A tryptophan on a surface loop is the landmark of this site on bacterial 2-amino-4-hydroxy-6-hydroxymethyldihydropteridine pyrophosphokinase, an enzyme of folate synthesis. Facing it is a helical minibinder of 77 residues. All structures and binding outcomes here are a model's predictions, not measurements.

Target sequence: MKLAFIGFGSNLGPRQRNCERGLELLLERRIFSALKVSSLWLTEPWGYLEQPLFLNGAFVGLTDLGPRQLLSALKEVEREVGRKEGPRWGPRVLDLDLLLYEEEVLEEEDLKVPHPHMHERAFVLVPLVEVAPWAYHPLKGKTALELLKELGEPKGIYYYGRLYQGCPLSSSP

Starting binder: MSKEKIRKITVKNVIEVGEAAAKISRKEKYRRARKALKELAKEGDKVLKEKGFKAALEAMVEAQPSYEERVEAARRQ

Predicted starting complex, target first:
Amino acid sequence: MKLAFIGFGSNLGPRQRNCERGLELLLERRIFSALKVSSLWLTEPWGYLEQPLFLNGAFVGLTDLGPRQLLSALKEVEREVGRKEGPRWGPRVLDLDLLLYEEEVLEEEDLKVPHPHMHERAFVLVPLVEVAPWAYHPLKGKTALELLKELGEPKGIYYYGRLYQGCPLSSSP
Amino acid sequence: MSKEKIRKITVKNVIEVGEAAAKISRKEKYRRARKALKELAKEGDKVLKEKGFKAALEAMVEAQPSYEERVEAARRQ
């Protein structure tokens, strides 16, 4: 069994439930045998409060699938949870991103590992470092922790809560 | 809004916890992660047979220490 590192997020509908359903399907279909999941993080850019906000997380899991089979399975789960193929900047029900697969490098047209943008995205690195700070980016020669520290102190990213814990924020009057 | 709960756990805490974890070699971290995930798989299989996939994932989430506990543990090291 191989370690795979997955980023996930949702910004449409019941965002936390969308993430939970996606991860439940990953277990149901035996895409992963176990998941170690981060907390959920809310991305809220200042001055853009009218924009849809994401809940983002990451996990490290055990899989028997190779990288290509795994990517295909992730896309199938995205579609089942209700992601529609729309503009890349539109709202998304669920995203599942293959970030790392062990310490492998794959540079194929429709399969890139490490994920080509993970090193510059705080909404990926924050939850990834939460669960696997030691996860190694073989092209950058750095761990997820080192990559996050190089970004500096990111803004617009806030702790939200854990899966299945209900809303931990008593912010509604 | 209740900003106090949000501000209690921050990106700085993620870095602190990660720095404590980085004291062990990368090979050993991969070995420990694989072992821990195999143990989670066994717990999940037991719950899955009795209660289904939602309960199995919930049990895997609950098997992890709370984030406050992880922050406190990192500070003691």

That tryptophan, Trp134, meets Lys29, Tyr30 and Ala33 of the binder's third helix, which continues across the target's strands. The binder's fourth helix lies against target Leu23, Glu24, Leu27 and Tyr164, while its second and fifth helices reach the region around target Trp41, Glu130 and Tyr159. Each variant is built on and compared with the reference, the best design so far.

The first variant has glutamate in place of Leu37, and computed binding stays about the same. The leucine, in the third helix, spans target Ala34 to Lys36 and Val60 to Leu62. Glutamate keeps only Gly61 and Leu62, but binder Leu57 now reaches target Leu35, which may partly compensate. The starting design remains the reference.

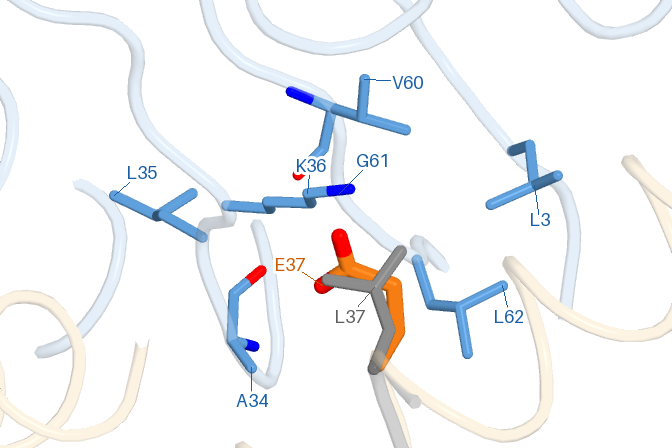
Glutamate in place of Leu37 beside target Ala34, Gly61 and Leu62, with the old side chain gray, the new one orange and target residues blue. Here and below, any dashes link polar atoms that lie close in one sampled model; the text counts only contacts that most of the models share.

Glutamine in place of Met1 scores level with the reference. Neither side chain makes lasting contact with the target from the binder's amino terminus, so the added polarity probably has nothing to act on.

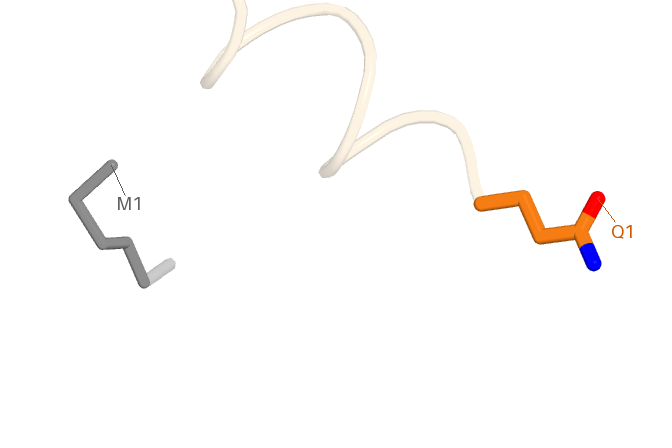
Glutamine in place of Met1, with the old binder overlaid on the new pose and no target residue near enough to draw.

With arginine in place of Ile6, predicted binding is essentially unchanged. Trading a hydrophobic side chain for a charged one is chemically drastic, but this first-helix position engages the target steadily in neither form.

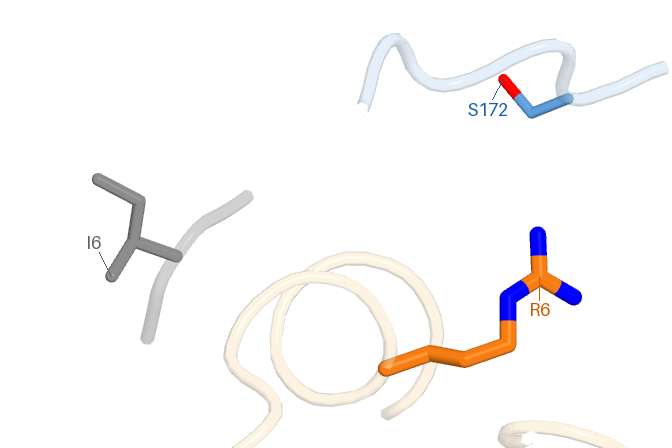
Arginine in place of Ile6, with target Ser172 shown and the old binder overlaid on the new pose.

Leucine in place of Ile15, together with glutamate in place of Leu40, leaves computed binding where it is. In the second helix, isoleucine rests on target Leu148 and Lys149, whereas leucine keeps only Leu148. Binder position 40 merely grazes target Ala34 and Leu35 either way. A new salt bridge from binder Asp45 to target Arg30 may help offset the lost packing.

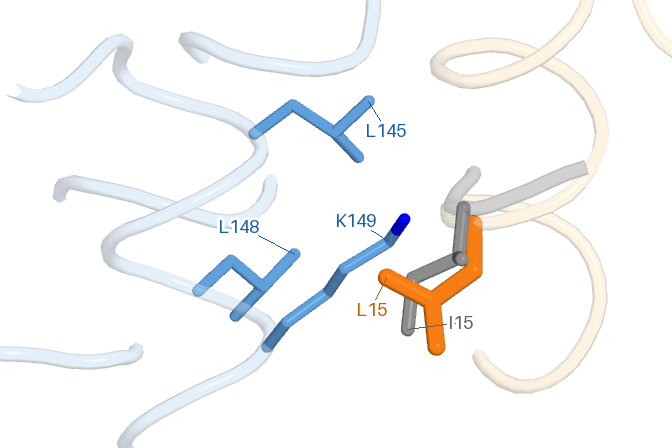
Leucine in place of Ile15, near target Leu145, Leu148 and Lys149.

A variant with tyrosine in place of Lys5 and threonine in place of Arg26 is predicted to bind about as tightly as the reference. Position 5 has no stable partner before or after. Binder Arg26 pairs with target Glu103 and leans on Tyr136, and the shorter threonine gives up both interactions. Exposed salt bridges often contribute little because water competes for the charges, which may apply here.

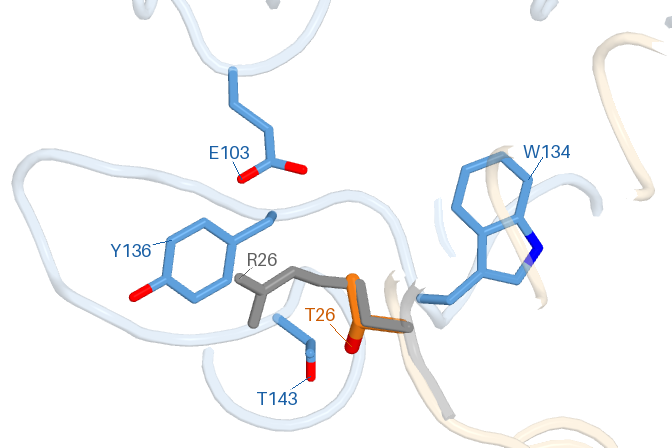
Threonine in place of Arg26, near target Glu103, Trp134, Tyr136 and Thr143.

Lysine in place of Arg34 and aspartate in place of Gln64 together make no real difference to computed binding. Lysine preserves the positive charge, the salt bridge to target Glu102 and the packing against Leu3. Aspartate, in the loop after the fourth helix, loses glutamine's contact with target Lys36 and a backbone hydrogen bond to Arg162, at no evident cost.

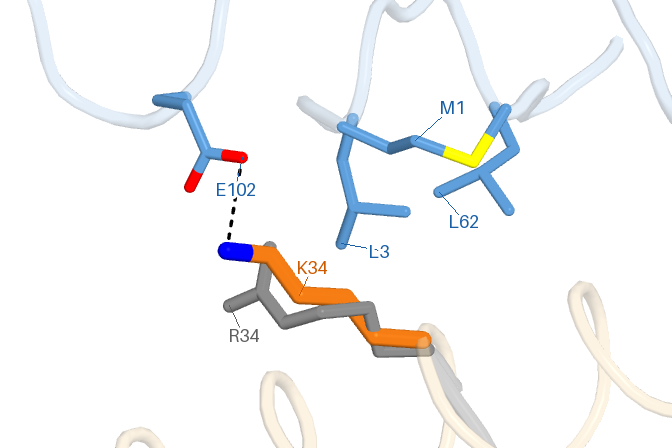
Lysine in place of Arg34, near target Leu3, Leu62 and Glu102.

With phenylalanine in place of Met1 and arginine in place of Gly18, the design scores alongside the reference. The terminus still has no steady partner. In the second helix, glycine only skims target Pro133 and Leu145, while arginine settles against Pro133. Elsewhere, binder Arg70 loses its hydrogen bond to the backbone of target Glu130, so gains and losses may cancel.

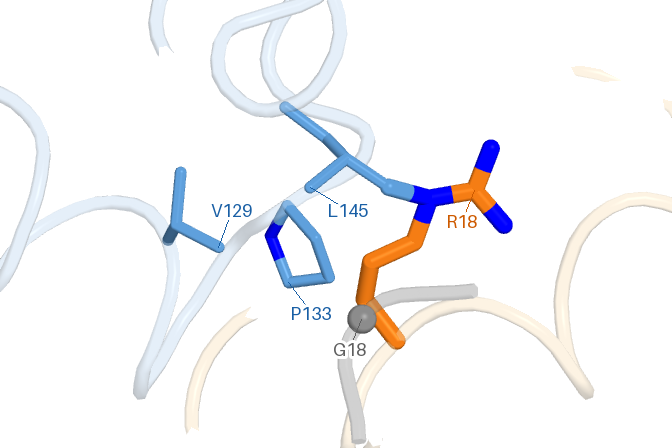
Arginine in place of Gly18, near target Val129, Pro133 and Leu145.

Threonine in place of Ser2 is predicted neither to strengthen nor to weaken binding. The substitution adds a methyl group near the amino terminus, where neither residue holds on to the target.

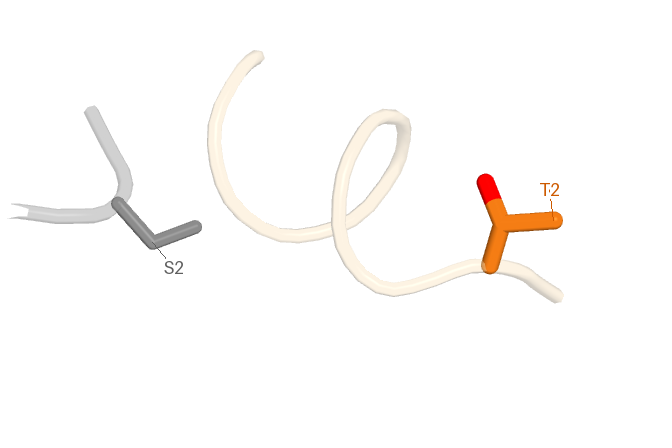
Threonine in place of Ser2, with the old binder overlaid on the new pose and no target residue in range.

Leucine in place of Tyr30, combined with glutamate in place of Gln64, holds computed binding steady. The tyrosine contacts target Leu3, Phe5, Glu103 and Trp134 and hydrogen-bonds to the backbone of Tyr136. Leucine retains just Leu3 and Trp134, suggesting that the ring and hydroxyl are dispensable. Glutamate, similar in shape to glutamine, preserves the contacts with target Lys36 and Arg162.

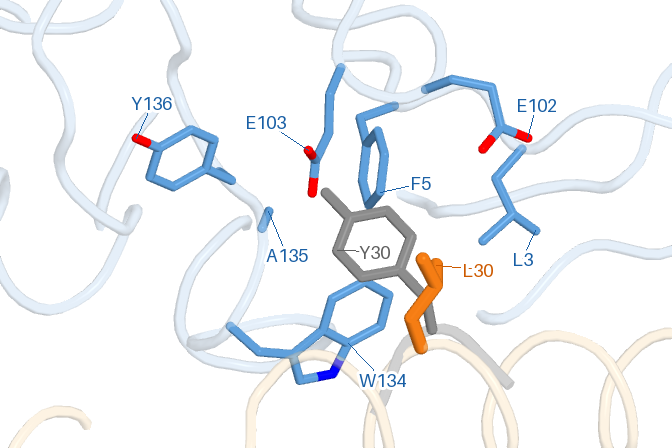
Leucine in place of Tyr30, among target Leu3, Phe5, Glu103, Trp134 and Tyr136.

Histidine in place of Glu58 and asparagine in place of Gln64 give a variant that scores on a par with the reference. Histidine lies against target Tyr164 as the glutamate does, and asparagine maintains the contact with target Lys36 and the backbone hydrogen bond to Arg162. The starting design is still the reference.

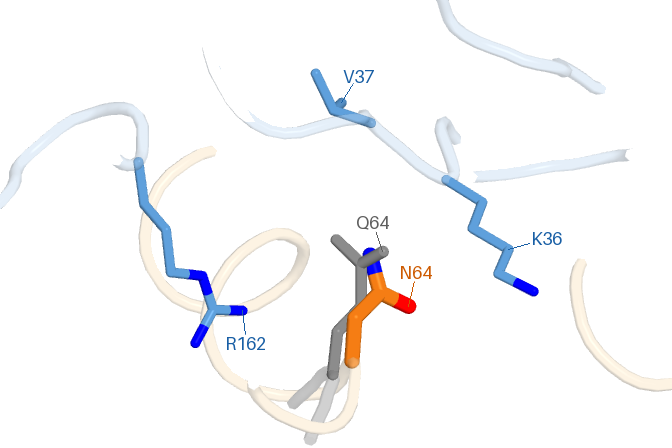
Asparagine in place of Gln64, near target Lys36, Val37 and Arg162.

Leucine in place of Ile9 is predicted to strengthen binding. This residue, in the loop before the second helix, actually loosens its contact with target Tyr159. Nearby, however, binder Val11 gains packing against target Trp41, binder Val14 against target Val126, and binder Glu19 against target Lys149. Moving the side chain's branch away from the backbone may let the second helix seat better, though some contacts elsewhere are lost. This variant becomes the reference.

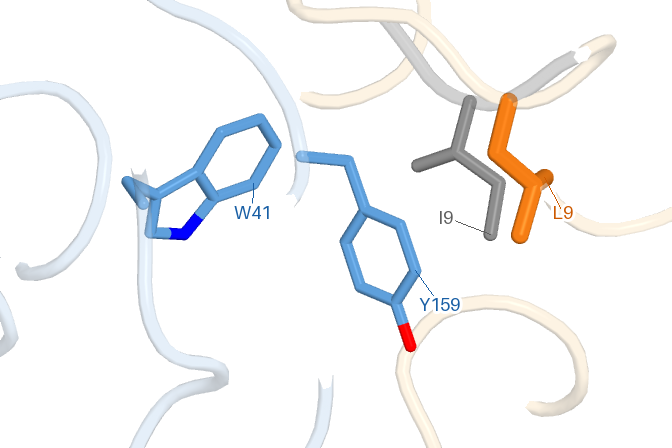
Leucine in place of Ile9, near target Trp41 and Tyr159.

With aspartate in place of Gly18 and tyrosine in place of Lys54, computed binding goes down sharply. Tyrosine keeps the lysine's partners, target Glu24 and Tyr164. Aspartate presses a charge against nonpolar target Pro133 and Leu145, which glycine only brushes, and the second helix loses the packing it has just gained. That makes aspartate the likelier cause, though neither substitution is tested alone. Neither is kept.

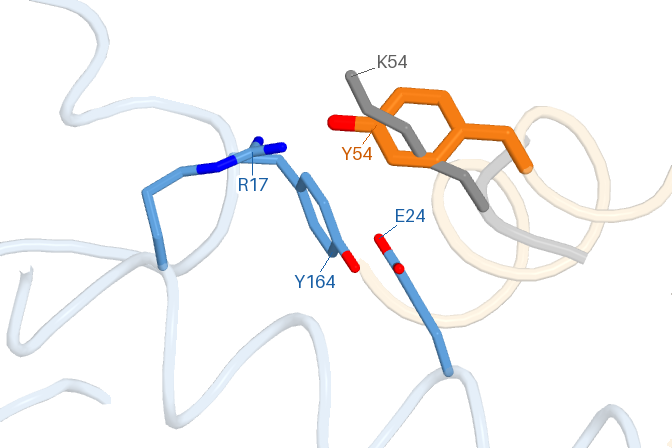
Tyrosine in place of Lys54, near target Arg17, Glu24 and Tyr164.

Glutamate in place of Tyr30 scores about even with the reference. Like leucine at this position, it keeps target Leu3 and Trp134 and forfeits the hydrogen bond to Tyr136. It also brings a negative charge close to target Glu102 and Glu103, and the contacts do not explain why that carries no clear penalty. The reference keeps its tyrosine.

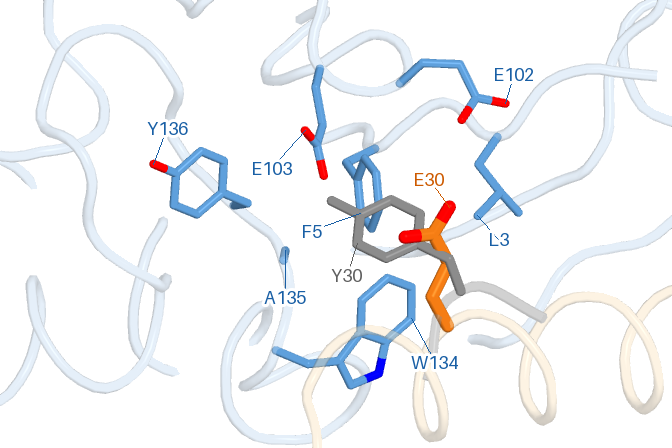
Glutamate in place of Tyr30, among target Leu3, Glu102, Glu103 and Trp134.

A variant with leucine in place of Val11 and valine in place of Gly18 is predicted to bind far more weakly. Binder Val11 sits against target Trp41, Val126 and Pro154, whereas the longer leucine keeps Pro154 but trades the others for Leu148 and Glu153. The new valine meets target Val129 and Pro133, and binder Val14 loses target Val126. Added bulk at either position could be unseating the second helix. Both substitutions are dropped.

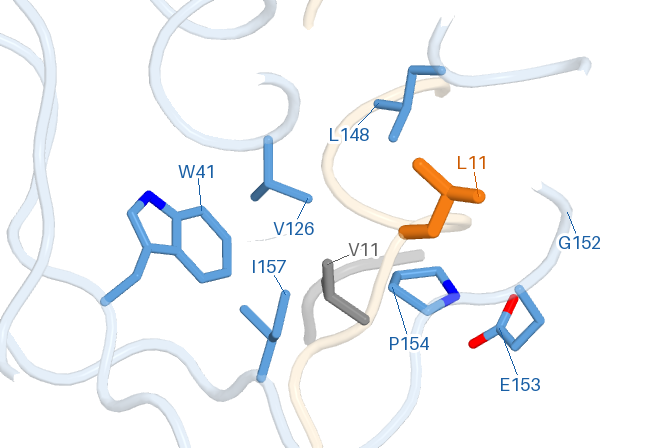
Leucine in place of Val11, among target Trp41, Val126, Leu148, Glu153 and Pro154.

Valine in place of Leu37 has no appreciable effect on predicted binding. The smaller side chain keeps target Ala34, Gly61 and Leu62 but no longer reaches Leu35, Lys36 or Val60. As with glutamate here, partial coverage of these strands seems sufficient. The reference is unchanged.

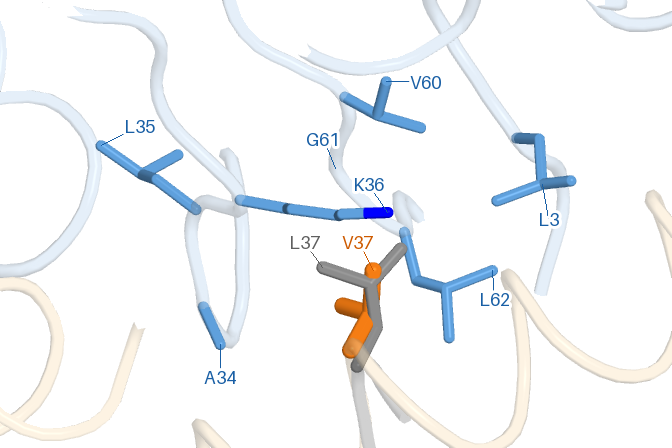
Valine in place of Leu37, over target Ala34 to Lys36 and Val60 to Leu62.

With glycine in place of Phe53 and leucine in place of Tyr67, computed binding goes up. Glycine removes a fourth-helix ring that rests on target Leu27 and Glu28, while leucine, in the fifth helix, keeps the tyrosine's partners, target Trp41, Glu130 and Tyr159. The third helix gains contacts with target Ala34, Leu62 and Glu102, although the second loses the packing that came with binder Leu9. Smaller side chains may let the binder settle differently, but the credit cannot be assigned to either one. Both are carried forward.

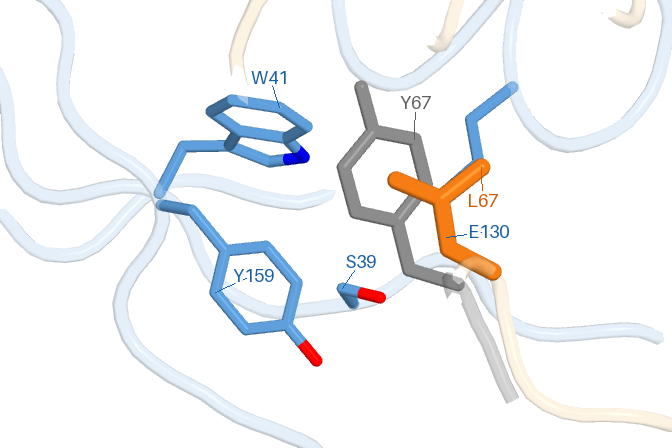
Leucine in place of Tyr67, near target Ser39, Trp41, Glu130 and Tyr159.

This design, with Leu9, Gly53 and Leu67, is the best of the series and is predicted, in a confidently modelled complex, to bind far more tightly than the start.

Final binder: MSKEKIRKLTVKNVIEVGEAAAKISRKEKYRRARKALKELAKEGDKVLKEKGGKAALEAMVEAQPSLEERVEAARRQ

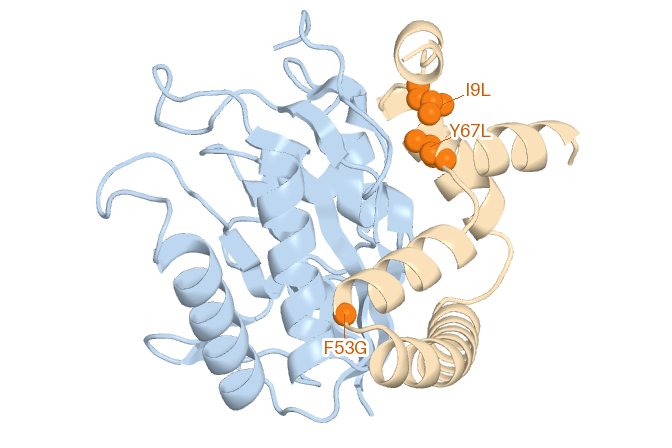
The whole final complex, with the target pale blue, the binder pale orange and side chains that differ from the start as orange spheres.

The predictions favor a binder that covers the target's Trp41 and Tyr159 region with modest aliphatic side chains: leucine at position 9, valines at 11 and 14, and leucine at 67, tested only together with glycine at 53. Binder Lys29 and Ala33 against target Trp134, and the hydrophobic Leu57, Met60 and Val61 of the binder's fourth helix, also carry the modelled interface, though none is varied. Binder positions 26, 30, 37 and 64 make contacts yet accept quite different side chains, and either arginine or lysine at 34 pairs with target Glu102. Substitutions near the amino terminus matter little.

The second helix calls for the most care. Both large predicted losses involve a short, branched side chain at binder position 18, aspartate alongside Tyr54 or valine alongside Leu11, and these combinations are best avoided. Arginine is tolerated at 18, perhaps because its flexible chain can bend aside, so size alone is not the rule. The choice the predictions best support is glycine there, with valine retained at 11.